Scientist: Which surface of the target does this nanobody cover?

Colleague: The target is a bacterial OsmC family peroxiredoxin. The binder covers a helix bearing two phenylalanines, a loop running from a methionine into a strand, and a patch near the C-terminus. The structures and outcomes are all computed, and no binding has been measured.

Scientist: The target sequence is: MAELKRHATGTWRGDLRTGTGTASTGSGAIQNVTITFPSRFENAAGSNPEELVAAAHASCFSMQLSGLLSGAGTPPEEIRTTATLTLDMGRDAPTITKIHLDTEGRVPDVDDATFKDKAEEAKNICPISRLLQPGLEEMTVNARLVT

The starting binder is: EVQLLESGGGLVQPGGSLRLSCAASGFTVNTYYMSWVRQAPGKGPEWVSGILPNVDVAYYADSVQGRFTISRDNSKNTLYLQMNSLRAEDTAVYYCARGSKKPLPKRERKNRFASRGQGTLVTVSS

Computed backbone of the complex, before any changes:
């Protein structure tokens, strides 16, 4: 079969406000990351589902951008991407509305215009972008070359 | 049938206070994300405050933070907005709004008036 399956586990114990939970990936690369009501909806330490989605998107985007640059004969030395996901409390319900990708590339022999074009293409075609785009009001990228 | 009835509006001087009420029927207020939305004359709707279902955690627009307090009374199935230190720019019709429990089509996600009452007028004037 031409299908790849990935597994992850989320747990929650106790009441929503005072309970605790974890997130883990099937590979074990992420294990028992702590998730609480304050880490998701307030400013407490710990993780939350929103930043896990942001991490997945940043990773997917960086891989896709590297592939596009490599295919053009200009493989990157490094792509570093930060994804900022907005959870907006002012919608009909709490809603993820936006993701912004800030990407920096150290890429010999590519000019700035080409790098920006490839970054925009990566934003549009990476599998996580294709999953998220229909649900977002906005998905954007800012791209710059670094030395 | 879902009904929301806002009340408590009126004329008040700057610096004054009002408490708005939203009596709900046909559903349980505590199980929905509930909001107050206001619309000033000639302007589009503005979200003012919201409160999470099942917990007393509330969020406010920057323009009202520290002056307004959203709350609910589950025994009366009623949502409240306590408005203090009122300003002329708070003049608007205030609506309570019930959030959806189903994902909305992308186009409808910005519609803060999808399930709301008739509103209550608040006028802040000398």
């Amino acid at each position: 079969m031409a299908e790849l399956k990935r597994h992850a586990t989320g747990t929650w114990r106790g009441d929503l406000r005072t309970g605790t939970g974890t997130a883990s990936t099937g590979s074990g690369a992420i294990q028992n990351v702590t998730i609480t009501f304050p880490s998701r909806f307030e400013n407490a330490a710990g993780s939350n589902p929103e930043e896990l989605v942001a991490a997945a998107h940043a990773s997917c985007f960086s891989m896709q951008l590297s592939g596009l640059l490599s295919g053009a004969g200009t493989p990157p030395e490094e792509i570093r991407t930060t994804a900022t996901l907005t959870l907006d409390m002012g919608r009909d319900a709490p809603t993820i509305t936006k993701i912004h990708l800030d990407t920096e590339g150290r890429v010999p022999d590519v000019d700035d215009a080409t790098f920006k074009d490839k970054a925009e293409e990566a934003k549009n075609i990476c599998p996580i972008s294709r999953l998220l785009q229909p649900g977002l009001e906005e998905m954007t990228v800012n791209a710059r070359l670094v030395t | 049938e879902v009904q929301l009835l806002e009340s408590g509006g009126g004329l008040v001087q700057p610096g004054g206070s009002l408490r708005l009420s939203c009596a709900a029927s046909g559903f349980t207020v505590n199980t929905y994300y509930m909001s107050w939305v206001r619309q000033a004359p000639g302007k589009g709707p503005e979200w003012v405050s919201g409160i999470l279902p099942n917990v007393d955690v509330a969020y406010y627009a920057d323009s009202v933070q520290g002056r307004f307090t959203i709350s609910r009374d589950n025994s009366k199935n009623t949502l409240y907005l306590q408005m203090n230190s009122l300003r002329a720019e708070d003049t608007a019709v205030y609506y309570c709004a019930r959030g959806s429990k189903k994902p909305l089509p992308k186009r409808e996600r910005k519609n803060r008036f999808a399930s709301r009452g008739q509103g209550t007028l608040v006028t802040v004037s000398s």

Numbering runs sequentially along each chain, not by an antibody scheme. What does D56Y+G99R+K106S do to the binder?

Colleague: Predicted binding is greatly reduced, so the starting design remains the current lead. Its K106, in CDR3, hydrogen-bonds to the target backbone at Q133 and L136, while D56 and G99 only graze target R17 and D92. The variant has no reliable placement, so the responsible substitution is unclear.

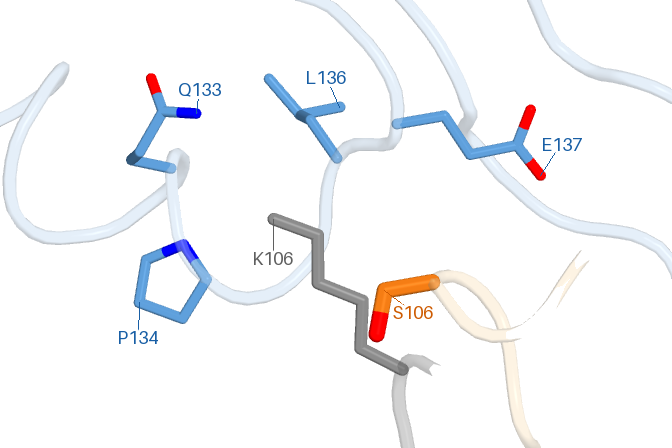
K106S near target Q133, L136 and E137, with the old side chain gray, the new one orange and target residues blue. These views use one predicted model apiece and draw its polar contacts as dashes; the text follows the consensus of the predictions, so the two can differ.

Scientist: What about Y59F, in CDR2?

Colleague: It improves predicted binding and becomes the current lead. Tyrosine hydrogen-bonds to the backbone of target F41 and rests against M89. Phenylalanine gives up that bond and lies against both residues. A wholly nonpolar ring may suit these greasy neighbours better, even though binder L52 and V55 lose contact with target F37.

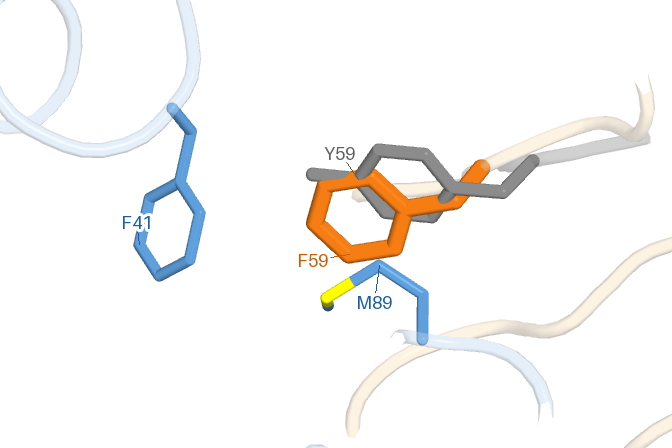
Y59F beside target F41 and M89.

Scientist: And R109I+R112N+F113H, in CDR3?

Colleague: Predicted binding falls sharply. In the current lead, R109 hydrogen-bonds to the backbone of target G135, R112 lies against the like-charged target R91, and F113 brushes target G90. Removing that repulsion might seem helpful, but the combined design finds no dependable pose and is dropped.

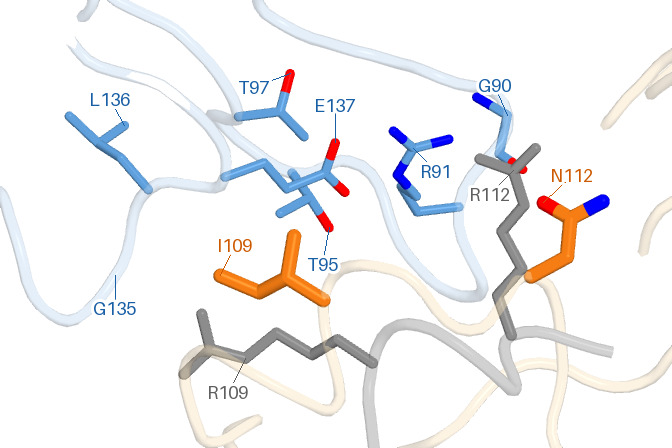
R109I and R112N near target R91, T95, G135 and E137.

Scientist: How does F59H fare?

Colleague: Predicted binding is reduced, and F59 stays. Histidine touches the same target residues, F41 and M89, so the contacts alone don't explain it. Its smaller, more polar ring is plausibly a poorer partner for them, which fits phenylalanine also outdoing tyrosine.

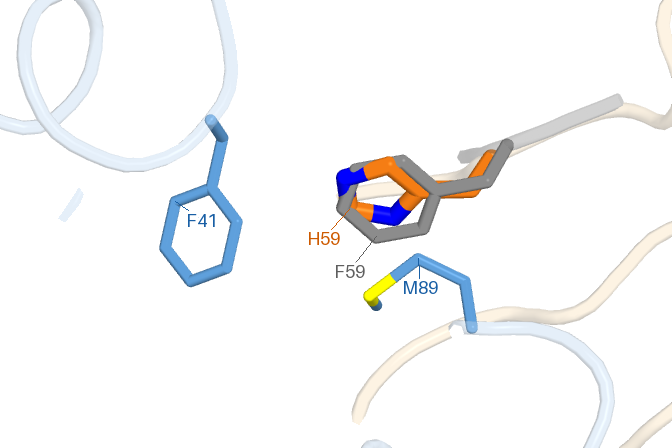
F59H beside target F41 and M89.

Scientist: What comes of T31D+V57F+K106V?

Colleague: Predicted binding is improved, and all three enter the current lead. In CDR2, the larger F57 keeps valine's contact with target F37 and reaches E42. V106 trades lysine's hydrogen bond to the target L136 backbone for packing against G135 and E137. Position 31, in CDR1, makes no lasting contact either way. Elsewhere, binder L52 regains target F37, V55 meets target R17, and R109 meets target T95. Broader packing may be the reason, but no single substitution can take the credit.

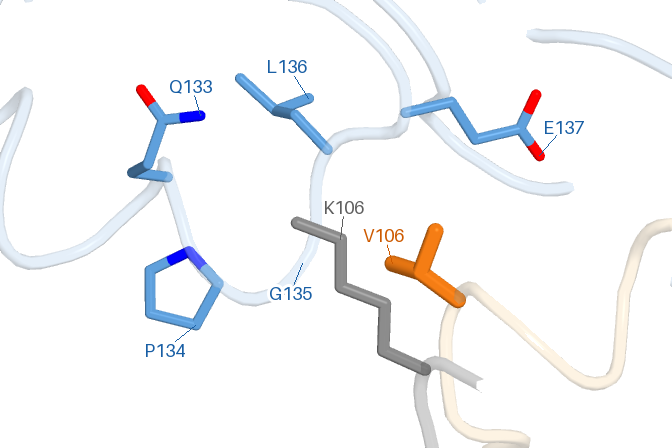
K106V near target G135, L136 and E137.

Scientist: What happens with Y33I+F59M+R109L?

Colleague: There is a large reduction in predicted binding, and the current lead stands. Its Y33, in CDR1, hydrogen-bonds to the backbone of target M89 and lies along D92, A93 and P94. The new side chains can make neither that bond nor R109's bond to target G135, and the ring against target F41 is gone too. With no trustworthy pose, these losses can't be separated.

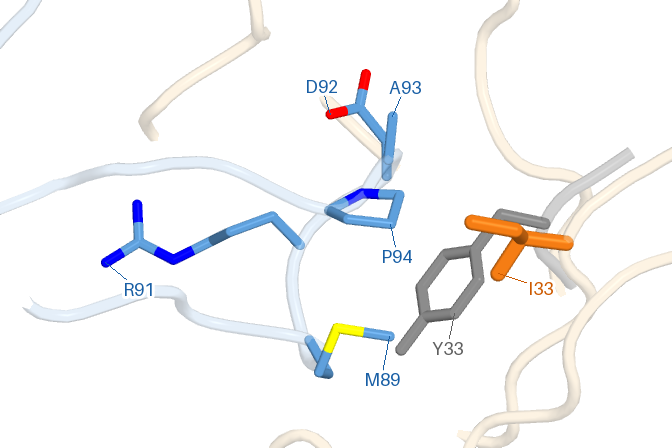
Y33I near target M89, D92, A93 and P94.

Scientist: And K102R+R107E?

Colleague: This design improves predicted binding and is now the current lead. Neither CDR3 position touches the target steadily, before or after, but binder R109 gains a salt bridge to target E137. The effect may be indirect, with the altered charges helping the loop present R109.

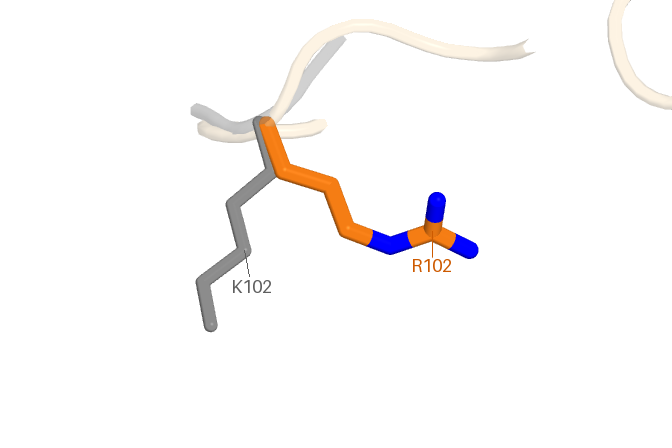
K102R, with no target residue close enough to be drawn.

Scientist: What does Y33P+F59Y do?

Colleague: It reduces predicted binding severely. Proline loses the hydrogen bond to target M89 and touches only A93, while Y59 contacts M89 and P94 and leaves F41. CDR2 finds some new contacts, but its L52 and V55 both lose target F37. This suggests a rearranged interface, and neither substitution is kept.

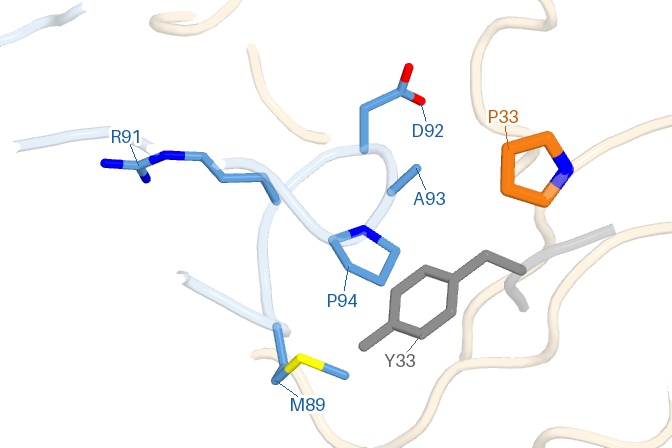
Y33P near target M89, D92, A93 and P94.

Scientist: How about S100G?

Colleague: Predicted binding is reduced, so serine stays. Both residues hydrogen-bond to target D92 through their own backbone, so that contact doesn't explain the difference. Glycine may loosen CDR3, and binder K110 now sits near target R91, where the two positive charges could repel.

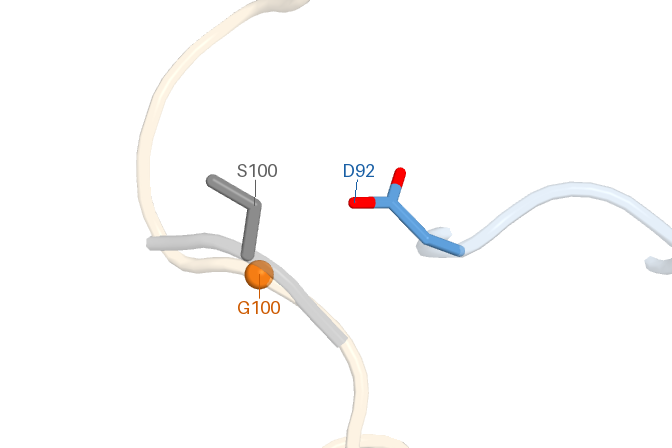
S100G beside target D92.

Scientist: And F59Y+V106R?

Colleague: That pair greatly reduces predicted binding and is set aside. Y59 retains target M89 but loses F41. R106 hydrogen-bonds to the backbone of target Q133 in place of valine's packing against G135 and E137, and the salt bridge from binder R109 to E137 disappears. The new bond apparently doesn't repay those losses.

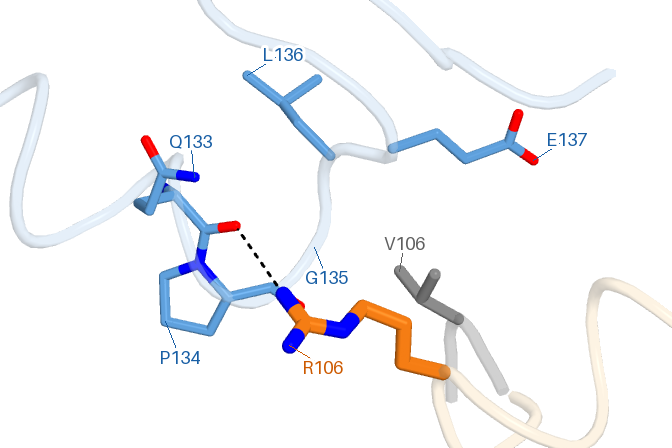
V106R near target Q133, G135 and E137.

Scientist: What about R109Y alone?

Colleague: Predicted binding is reduced. Tyrosine keeps the hydrogen bond to target G135 and the contact with T95, and also lies against R91, T97 and E137. However, it cannot form arginine's salt bridge, and binder L104 loses target D92. Charge pairing seems worth more here than extra packing, and R109 stays.

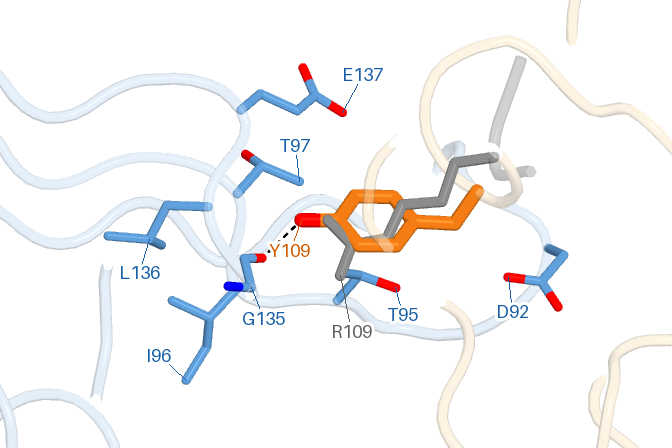
R109Y near target T95, T97, G135 and E137.

Scientist: How does L52Q+F59Q+R109H turn out?

Colleague: Predicted binding drops far below the current lead's. Polar glutamines replace the nonpolar side chains facing target F37, F41 and M89, while histidine is shorter than arginine and mostly uncharged, a poor partner for target E137. Any of these could matter, but the variant can't be placed reliably enough to tell.

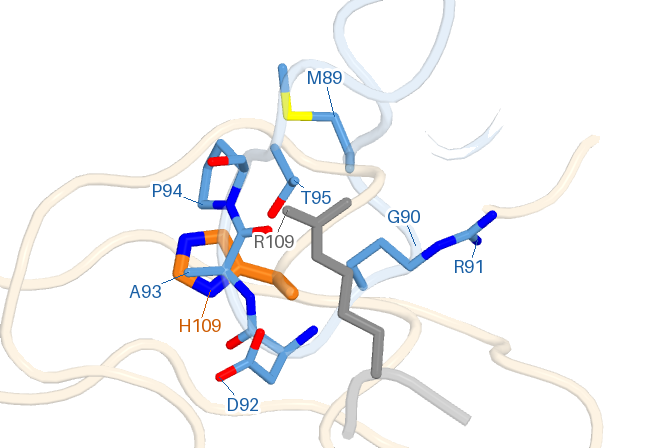
R109H, laid onto the earlier design's pose, near target M89, R91, D92 and T95.

Scientist: And Y33W+L52Y?

Colleague: Predicted binding is strongly reduced, and the design is discarded. Tryptophan still covers target A93 and P94 and touches M89, but loses the backbone hydrogen bond and the D92 contact. Y52 reaches beyond target F37 to L16 and F41, while binder V55 loses F37. The larger rings may disturb the fit around them.

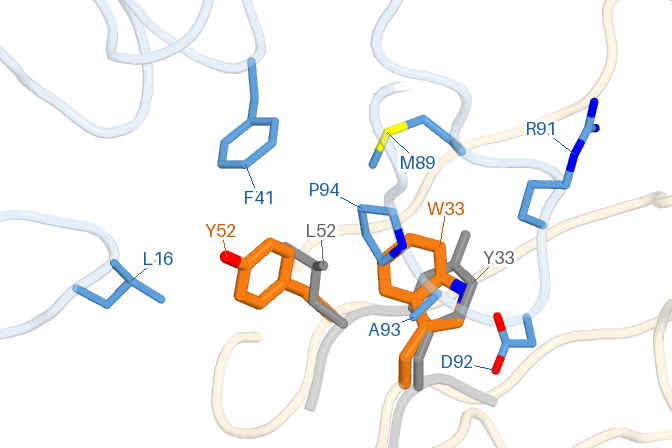
Y33W and L52Y near target L16, F41, M89, A93 and P94.

Scientist: What follows from F57S+S100K?

Colleague: A steep reduction in predicted binding, so neither is kept. In the current lead, F57 spans target R17, F37 and E42. Serine hydrogen-bonds to R17 and touches F37, but no longer reaches E42. K100 preserves the backbone bond to target D92. Binder V55 also loses F37 and R109 loses its salt bridge, so the damage may involve both loops.

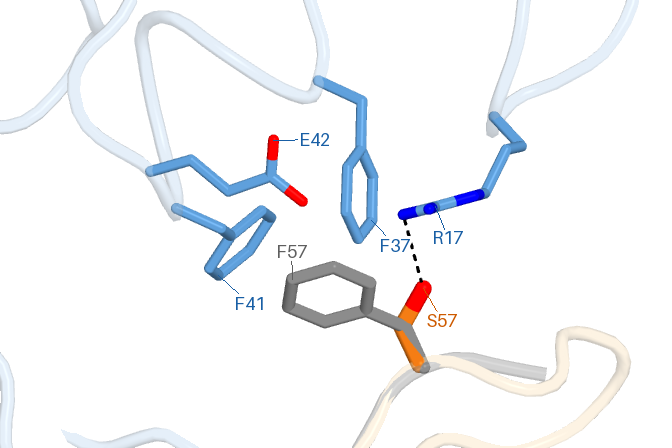
F57S near target R17, F37, F41 and E42.

Scientist: What about F57V+F59Y, which restores two starting residues?

Colleague: Predicted binding is reduced, and both phenylalanines stay. Valine holds target F37 but lets go of R17 and E42. Tyrosine keeps target M89 and hydrogen-bonds to the F41 backbone instead of packing against that residue. Broad nonpolar contact again appears preferable.

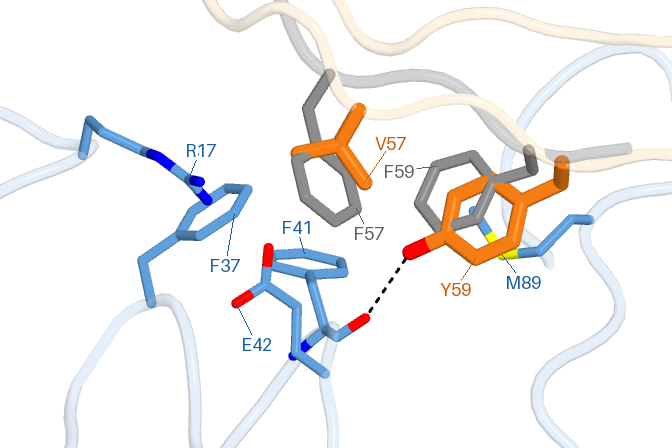
F57V and F59Y near target R17, F37, F41, E42 and M89.

Scientist: And F59Y+R102K+V106R?

Colleague: This design greatly reduces predicted binding and is not carried forward. Y59 adds a hydrogen bond to the backbone of target F41, R106 bonds to the backbone of target Q133 and L136, and position 102 still makes no steady contact. Yet valine's contact with target G135 goes, as does R109's salt bridge. Both designs containing R106 lose that bridge, so the arginines may compete near target E137, although both also carry Y59.

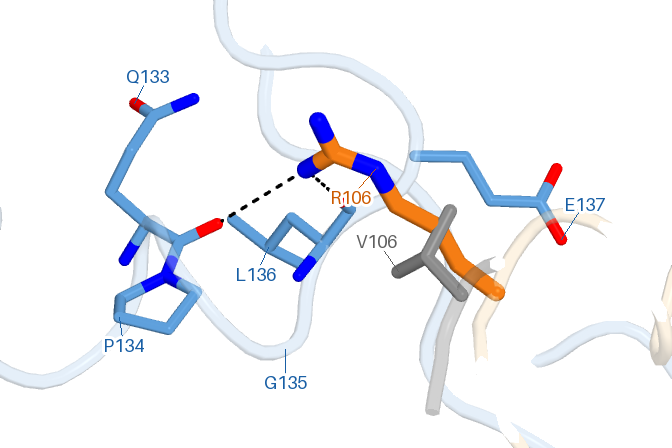
V106R near target Q133, L136 and E137.

Scientist: What does G99R+V106D+F113H do?

Colleague: Predicted binding is much reduced, and the current lead holds. No credible pose emerges. Aspartate would put a negative charge where valine meets target E137, which could repel it. G99 and F113 only skim target D92 and G90, but replacing them could reshape CDR3.

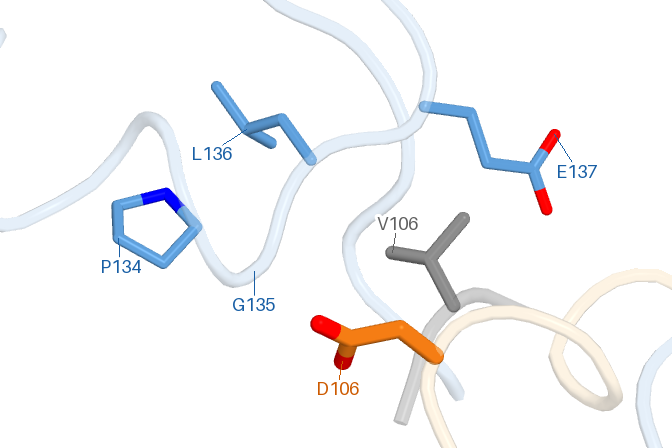
V106D near target G135, L136 and E137.

Scientist: Which design is best overall?

Colleague: The one carrying T31D+V57F+Y59F+K102R+K106V+R107E. Its predicted binding is greatly improved over the start, with moderate confidence in the modelled interface.

Its sequence is: EVQLLESGGGLVQPGGSLRLSCAASGFTVNDYYMSWVRQAPGKGPEWVSGILPNVDFAFYADSVQGRFTISRDNSKNTLYLQMNSLRAEDTAVYYCARGSKRPLPVEERKNRFASRGQGTLVTVSS

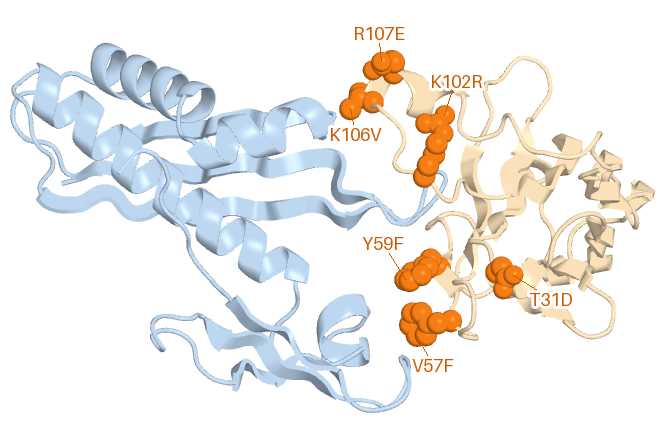
The whole final complex, with the target pale blue, the binder pale orange and side chains that differ from the start as orange spheres.

Scientist: So what does this target want from a binder?

Colleague: The predictions favor a nonpolar CDR2 face over target F37, F41 and M89, formed by binder L52, V55, F57 and F59. The evidence is clearest at 59, where phenylalanine beats both tyrosine and histidine in single substitutions. Along the target loop from M89 to P94, they favor binder Y33, which supplies both a ring and a hydrogen bond to the backbone, supported by framework W47 and by serine rather than glycine at 100. At target G135 and E137, they favor a compact, nonpolar V106 beside R109, whose positive charge pairs with the glutamate.

They disfavor polar replacements on the CDR2 face, replacing Y33, charged residues at 106 and removing the charge at 109, though much of that evidence comes from combined substitutions. Extra hydrogen bonds or bulk tend not to improve predicted binding when they cost existing packing or the salt bridge.